Client: The target is UPF0102 protein DCQ12_06015 from Candidatus Cloacimonadota: MDKNSPYQLSRLGEELAAKYLVSKGYTLLSKNFRTKNGEIDIIVHNDTHLVFVEVKTRRFHSIDAALQTITRRKRYHITQAALVYINQSPNFVKHESRFDIILVFEDKRTNTFSIKHFPDAFHPVFEYNKKR

The starting design is a 65-residue minibinder: MNDEKQGKFYVRALKGEPELIEKLIKELKKASEKDREKVKEDLIEAIDNYIKTAEKFVKFIKELQ

Backbone model:
């Protein structure tokens, strides 16, 4: 594993998360799905769920700190992007929607990554306080 | 447009707000005098978000075909 810039590390983390999800039986639908009002890192499905995934890549193991960076504002924007995706994708009417978090941690001692997957990690959000 | 899925998003969102409100009530019981006003502000904001989300859901339902 190379020791890249924060941007390159983030991109590598997203690729690793996508490969992890496929290895767990999910089908990849989209990476970096962007809309005017938000974006989603990874969209996958299986037979029962349509899953919107937020990926966080960190160089140290602090699960609580990493989860705290997924703010109400971020969840709002993910929700908006998810609604756009659903509107464009009639094939998933019967699937339950789910919002997941994947944490990707770089272990510099072994030059490897560890992945922590949190299914159903947060609810959609339609309101947030912009002053905060 | 997948109206059923969007409706389920609203239901999911409305389930999440009471969870946050309950957590903040517990924090208020534990809050120091220093932190108490901040926790009250957070609680009011969470209740306001819950109300506004419900109002958006009503509007969504009224606009269904």
């Amino acid at each position: 594993m190379d020791k890249n810039s924060p941007y390159q590390l983030s991109r590598l983390g997203e690729e690793l998360a996508a490969k992890y999800l496929v290895s767990k039986g999910y089908t990849l639908l989209s990476k970096n799905f962007r809309t005017k009002n938000g974006e989603i890192d990874i969209i996958v499905h299986n037979d029962t769920h349509l899953v919107f995934v937020e990926v966080k890549t960190r160089r140290f193991h602090s699960i609580d700190a990493a989860l705290q960076t997924i703010t109400r504002r971020k969840r709002y924007h993910i929700t908006q992007a998810a609604l756009v995706y659903i509107n464009q994708s009639p094939n998933f009417v019967k699937h339950e929607s789910r919002f997941d978090i994947i944490l990707v941690f770089e272990d510099k001692r072994t030059n490897t990554f560890s992945i922590k997957h949190f299914p159903d990690a947060f609810h959609p959000v339609f309101e947030y306080n912009k002053k905060r | 447009m997948n109206d059923e899925k969007q409706g389920k998003f609203y239901v999911r969102a409305l389930k999440g707000e009471p969870e946050l409100i309950e957590k903040l009530i517990k924090e208020l019981k534990k809050a120091s005098e220093k932190d108490r006003e901040k926790v009250k502000e957070d609680l009011i904001e969470a209740i306001d978000n819950y109300i506004k989300t419900a109002e958006k859901f009503v509007k969504f339902i009224k606009e269904l075909q």

How does it sit?

Consultant: All structures and binding outcomes here are computed predictions, with no measurements behind them. The binder's first helix sets Phe9 among the target's Ala82, Leu83, Ile86, Phe99, Pro124 and Phe126, while its Lys8, Arg12 and Glu17 form salt bridges to the target's Glu96, Asp120 and Arg72. The second helix follows the target's tail, from Phe126 to Arg132. This design is our first incumbent, the best so far, on which each mutant is built.

Client: Does Q6V help or harm binding?

Consultant: Neither, by prediction, so the incumbent stays. Valine rests against the target's Leu83 as glutamine does, suggesting that the amide is dispensable. The binder's Asn2 and Arg12 gain hydrogen bonds to the target backbone, without evident benefit.

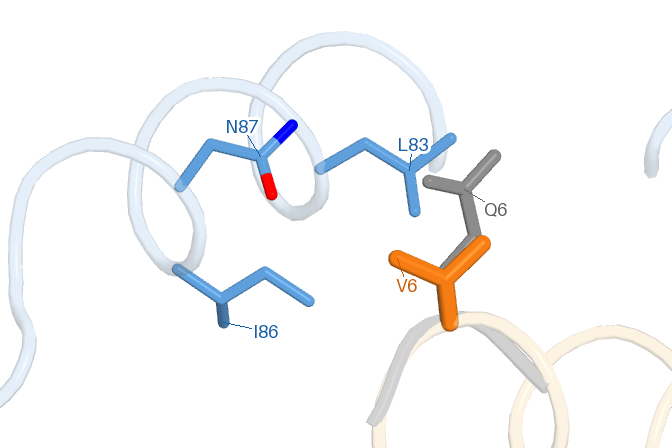
Q6V near the target's Leu83, with the old side chain gray, the new one orange and target residues blue. Here and below, any dashes link polar atoms that lie close in one sampled model; the text goes by what most predictions agree on, which may be fewer bonds.

Client: After M1N, E17Q, K52L and K56Y, how well does it bind?

Consultant: Probably far less well. The pose shifts, and salt bridges to the target's Arg72, Glu96 and Glu127 disappear, as does position 1's hold on the target's Asn87. Tyr56 still hydrogen-bonds to the target's Glu127, but a neutral ring may be a poor substitute for a charged partner.

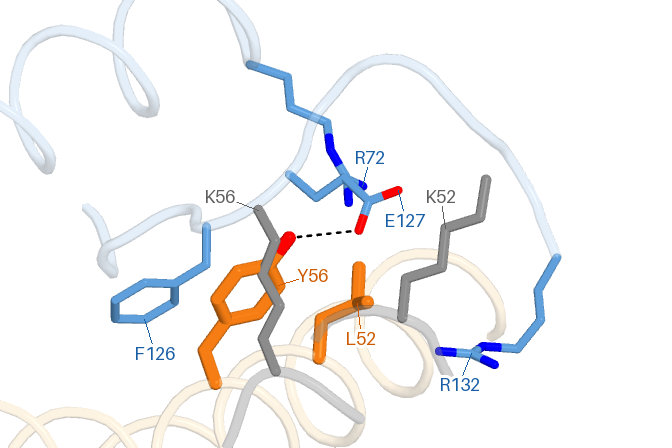
K56Y and K52L beside the target's Phe126 and Glu127.

Client: Would swapping in the mutant with E17D, E19R, D42N and T53V improve our hit?

Consultant: No, a large predicted setback, with no reliable placement on the target. In the incumbent, Glu17, Glu19 and Asp42 engage the target's Arg72, His123 and Arg132. Shortening, reversing and neutralizing those acids could each hurt, but their effects can't be separated.

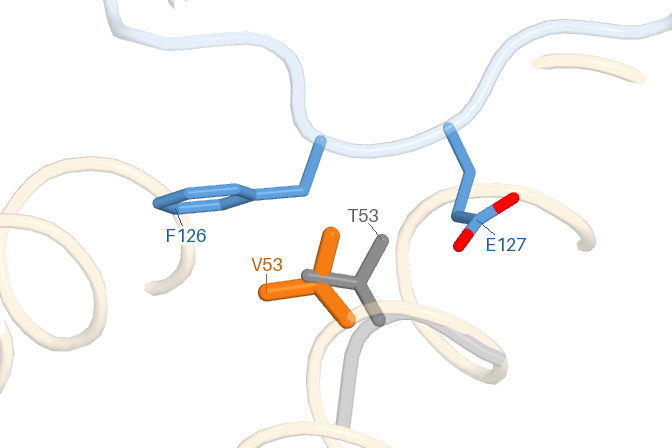
T53V near the target's Phe126 and Glu127.

Client: Are K5L, R12F, A13I and E45Q expected to increase affinity?

Consultant: No, a large decrease is expected, and the binder finds no convincing position. The mutations remove the charges that pair with the target's Asp120 and Arg132. Isoleucine may also crowd the target's Phe126, which Ala13 touches.

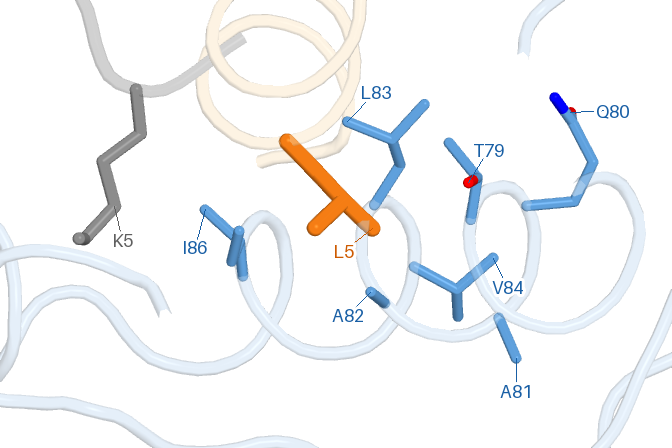
K5L near the target's Leu83 and Ile86, with the mutant laid onto the incumbent's pose.

Client: Does the mutant with V11I, K38E and E55K outperform the incumbent?

Consultant: It is predicted to underperform. Replacing Lys38 removes a like charge near the target's Arg132, yet Glu38 forms no lasting bridge, and positions 11 and 55 remain out of contact. The contacts don't explain the decline.

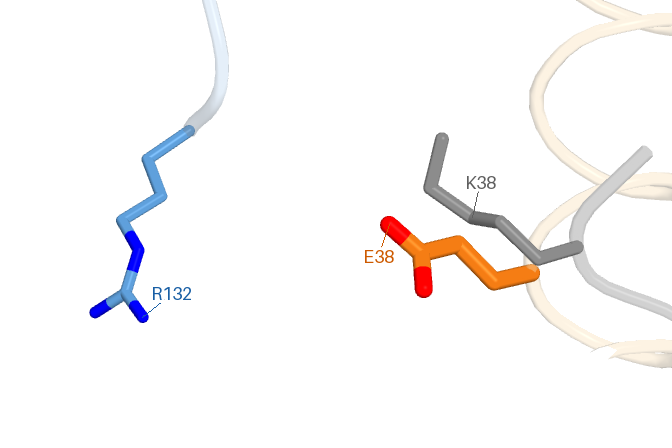
K38E and the target's Arg132.

Client: Tell me plainly whether N2Y, R12L and D42E help or harm.

Consultant: They harm predicted binding. Leu12 stays against the target's Pro124 but cannot reproduce arginine's bridge to Asp120 or its hydrogen bond to the Ser97 backbone. Glu42 loses the target's Arg132. These losses seem to outweigh the gains, which include Tyr2 meeting the target's Asn87.

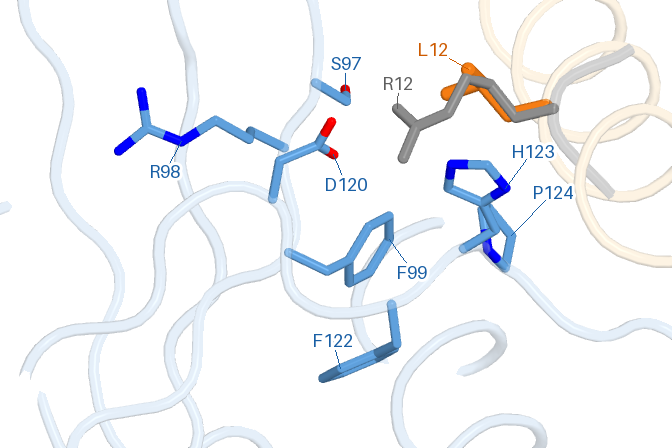
R12L among the target's Ser97, Asp120 and Pro124.

Client: How well does it bind after K52L alone?

Consultant: Probably less well. Both side chains lie against the target's Glu127. No salt bridge is modelled for Lys52, but a positive charge plausibly suits that acidic neighbor better than a hydrocarbon does.

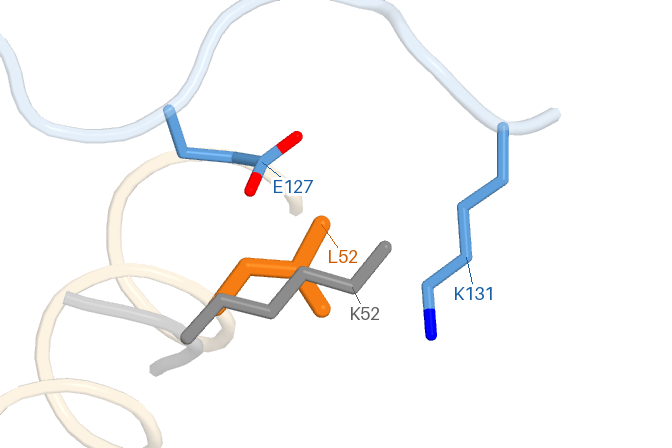
K52L near the target's Glu127 and Lys131.

Client: Would adopting Q6F, A13S, K38I and T53S be an improvement?

Consultant: No, the prediction is a major setback, without a trustworthy binding arrangement. Phe6 may be too bulky beside the target's Leu83, or Ser13 too polar against its Phe126; neither idea is isolated here.

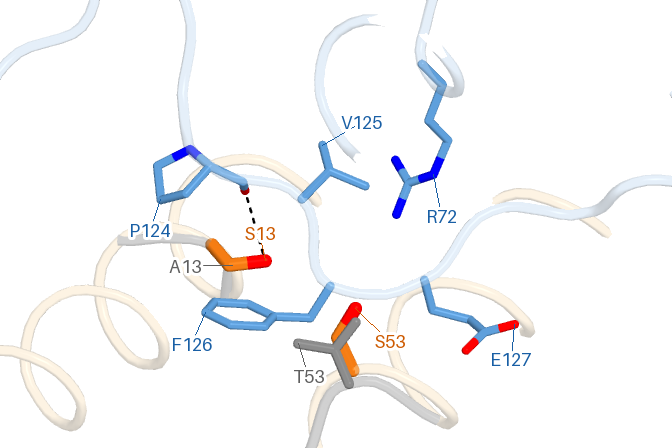
A13S and T53S around the target's Pro124, Phe126 and Glu127.

Client: Should N2M, T53R and K56R raise affinity?

Consultant: No, a steep drop is expected, and the placement becomes uncertain. Arginine keeps the charge Lys56 offers the target's Glu127, but two large arginines may not fit where Thr53 only grazes the target.

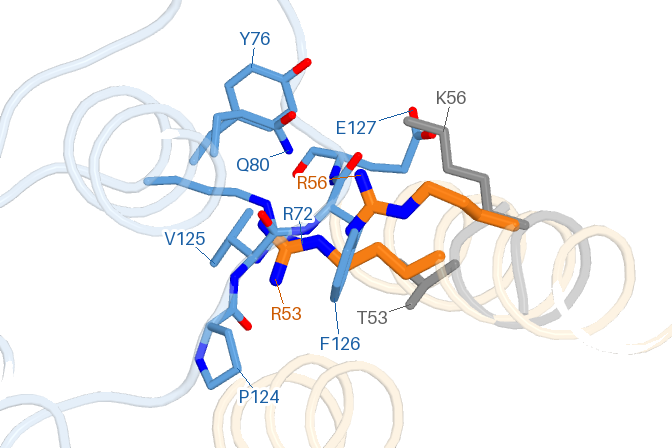
K56R and T53R near the target's Phe126 and Glu127, with the mutant laid onto the incumbent's pose.

Client: Is it fair to say that N2V, E45A and K52Q beat the incumbent?

Consultant: No, the mutant is predicted to trail it. Val2 meets the target's Asn87, but Ala45 gives up glutamate's hydrogen bond to the target's Asn129 and bridge to Arg132. Gln52 still touches the target's Glu127, though, like leucine, without a charge.

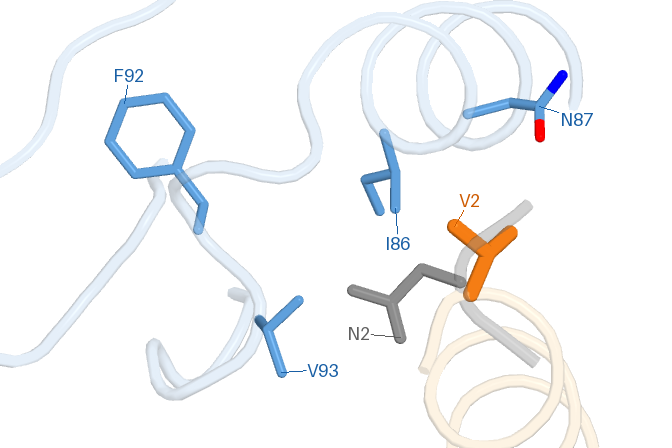
N2V near the target's Ile86 and Asn87.

Client: Does N49F help or harm?

Consultant: It helps predicted binding, and this mutant becomes the incumbent. Asn49 touches only the target's Arg72; phenylalanine keeps that contact and reaches Glu127, Tyr128 and Asn129 too. The broad ring likely covers surface that a small amide leaves open.

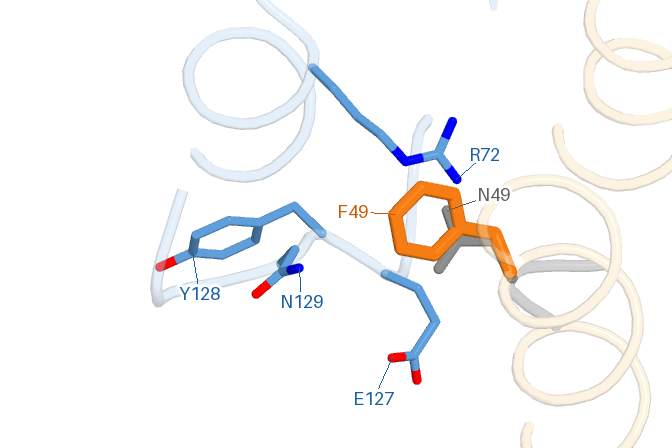
N49F among the target's Arg72, Glu127, Tyr128 and Asn129.

Client: How does binding look after K5V, K8I, F9Y and F49N?

Consultant: Probably weaker. Asn49 surrenders the added contacts, Ile8 loses the bridge to the target's Glu96, and Val5 retains only the target's Ile86. Tyr9 hydrogen-bonds to the target's Ser97 but leaves Thr79, Ala82 and Ile86. With so many losses, tyrosine's own effect is unclear.

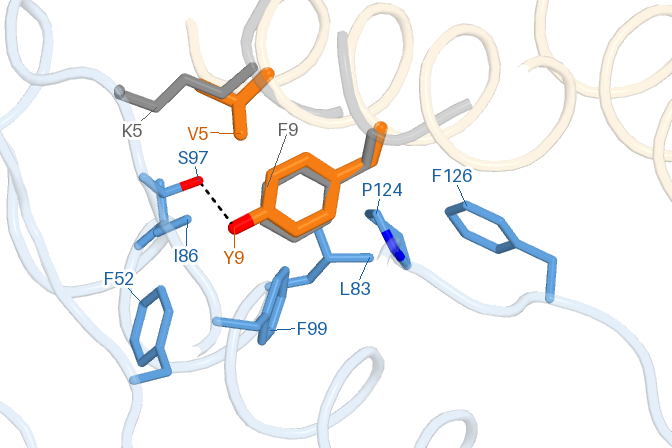
F9Y and K5V near the target's Ile86, Ser97 and Phe99.

Client: Would switching to K5M, Y10F and V39T improve our hit?

Consultant: Yes, a predicted improvement, and all three carry forward. Met5 trades lysine's hydrogen bonds to the target backbone for packing against Leu50, Phe92 and His95, while keeping Ile86. A flexible, nonpolar chain plausibly suits that largely hydrophobic patch, though the credit may be shared. Phe10 still meets the target's Phe126, Phe9 gains its Phe52, and Thr39 stays off the interface.

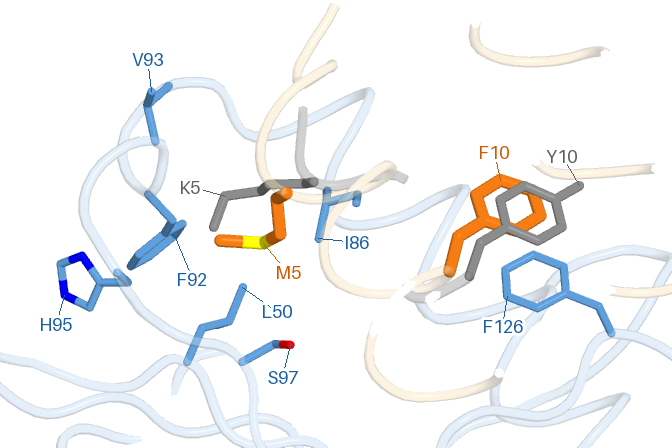
K5M and Y10F with the target's Leu50, Ile86, Phe92, His95 and Phe126.

Client: Are M1S, Q6T, V11A and P18A expected to increase affinity?

Consultant: Yes, an increase is expected, making this the incumbent. Thr6 keeps the target's Leu83, Ser1 merely brushes its Val93, and neither alanine makes lasting contact. The binder's Arg12 even loses hydrogen bonds to the target's His123. The contacts don't account for the gain; alanine's preference for helices might contribute.

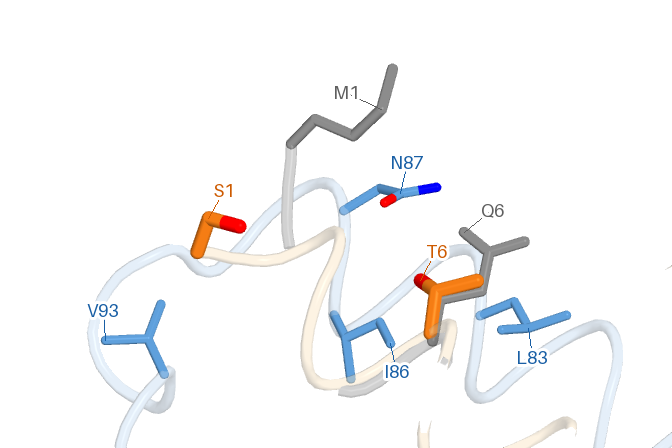
Q6T and M1S near the target's Leu83, Asn87 and Val93.

Client: Does F9M outperform the incumbent?

Consultant: No, predicted performance is on par, so Phe9 stays. Methionine keeps the target's Leu83, Ser97 and Phe99 and adds Ile86, but loses Phe52, Ala82, Pro124 and Phe126. Meanwhile the binder's Arg12 regains a hydrogen bond to the target's His123. This pocket apparently accepts a large hydrophobic side chain without a ring.

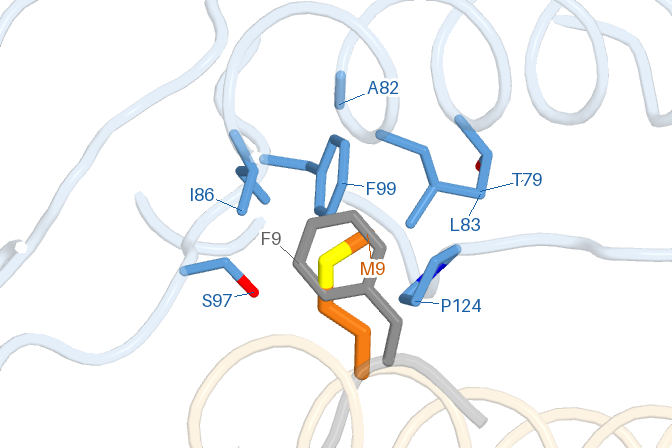
F9M among the target's Leu83, Ile86, Ser97 and Phe99.

Client: Do A13G, K15Q, E19P and F49S help or harm?

Consultant: They harm predicted binding badly. Ser49 and Gly13 scarcely reach the surfaces their predecessors cover, including the target's Arg72 and Phe126. Pro19 drops the hydrogen bond to the target's His123, although Gln15 now touches that residue. Glycine and proline may also unsettle the helix.

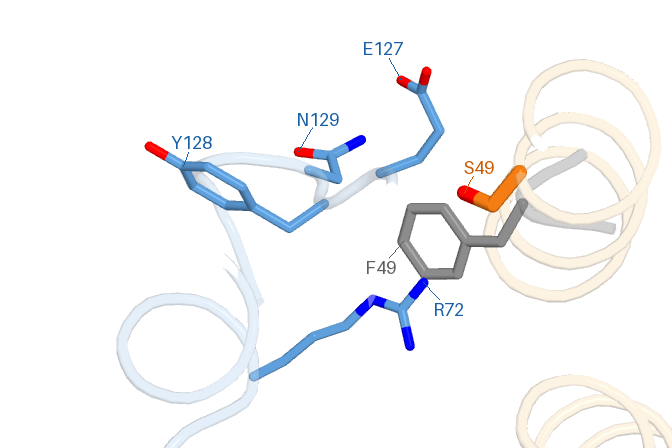
F49S near the target's Arg72, Glu127 and Tyr128.

Client: After N2R, K8N and A13R, how well does it bind?

Consultant: Probably much less well, with no dependable docked structure. Asn8 lacks the charge to pair with the target's Glu96, and arginine may be too large for Ala13's place against the target's Pro124 and Phe126.

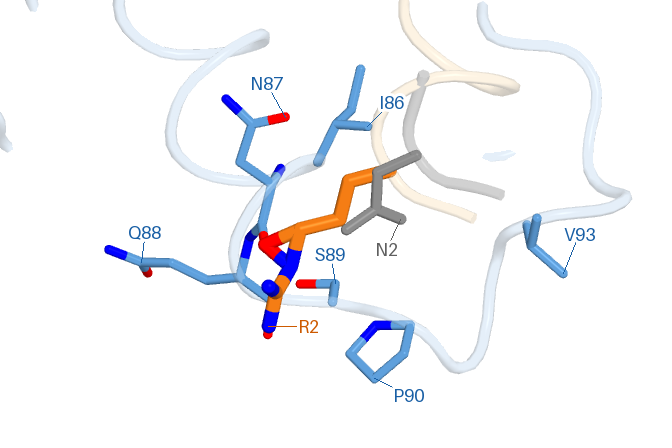
N2R near the target's Ile86 and Asn87.

Client: Would taking N2R, A13G, E19Q and F49N be a step up?

Consultant: No, a predicted setback. Arg2 keeps a hydrogen bond to the backbone of the target's Asn87 but loses that to Ile86, while Gln19 preserves the bond to the target's His123. Gly13 loosens contact with the target's Pro124 and Phe126, and Asn49 loses its Tyr128, so reduced packing is a likely contributor.

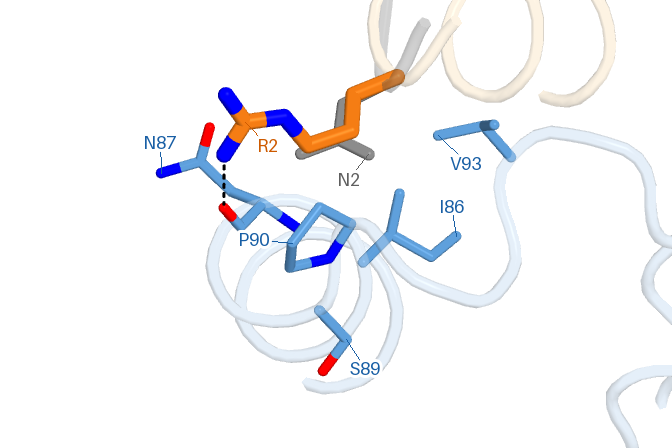
N2R beside the target's Ile86, Asn87 and Pro90.

Client: Should S1M, E17Q and E45S increase affinity?

Consultant: No, a large decrease is expected. Gln17 reduces the bridge with the target's Arg72 to a hydrogen bond, and Ser45 loses the target's Asn129 and Arg132. Met1 hardly touches the target, so the missing acids are the likelier cause.

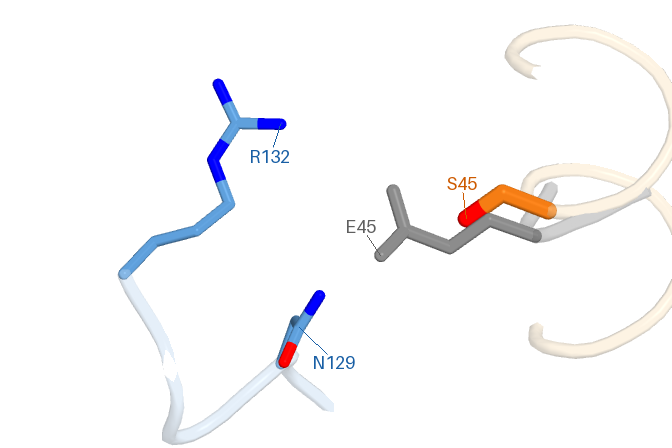
E45S near the target's Asn129 and Arg132.

Client: Which design comes out best?

Consultant: The one combining N49F, K5M, Y10F, V39T, M1S, Q6T, V11A and P18A. It has a confidently modelled interface and is predicted to bind far better than the start: SNDEMTGKFFARALKGEAELIEKLIKELKKASEKDREKTKEDLIEAIDFYIKTAEKFVKFIKELQ

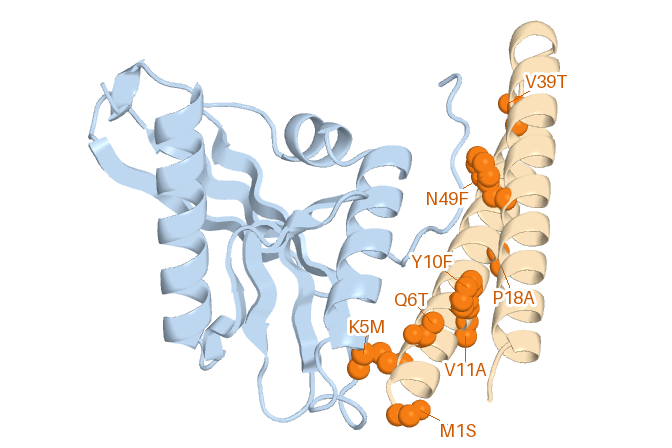
The final complex, with the target pale blue, the binder pale orange and side chains that differ from the start as orange spheres.

Client: So what does this target want from a binder?

Consultant: The predictions favor a hydrophobic face on the first helix: methionine at 5 by the target's Leu50 and Phe92, phenylalanine or methionine at 9 by its Leu83 and Phe99, and an aromatic at 10 and alanine at 13 against its Phe126. On the second helix they favor phenylalanine at 49, spanning the target's Arg72 and Tyr128, the only gain traced to a single mutation.

Around these, they favor complementary charges: the binder's Lys8, Arg12, Glu17 and Glu45 facing the target's Glu96, Asp120, Arg72 and Arg132, and the binder's Lys52 and Lys56 by the target's Glu127. They argue against removing those charges, shrinking 49, replacing Ala13 or putting bulk at 53. Apart from K52L and the phenylalanine-asparagine comparison at 49, those warnings rest on combined mutations and remain tentative.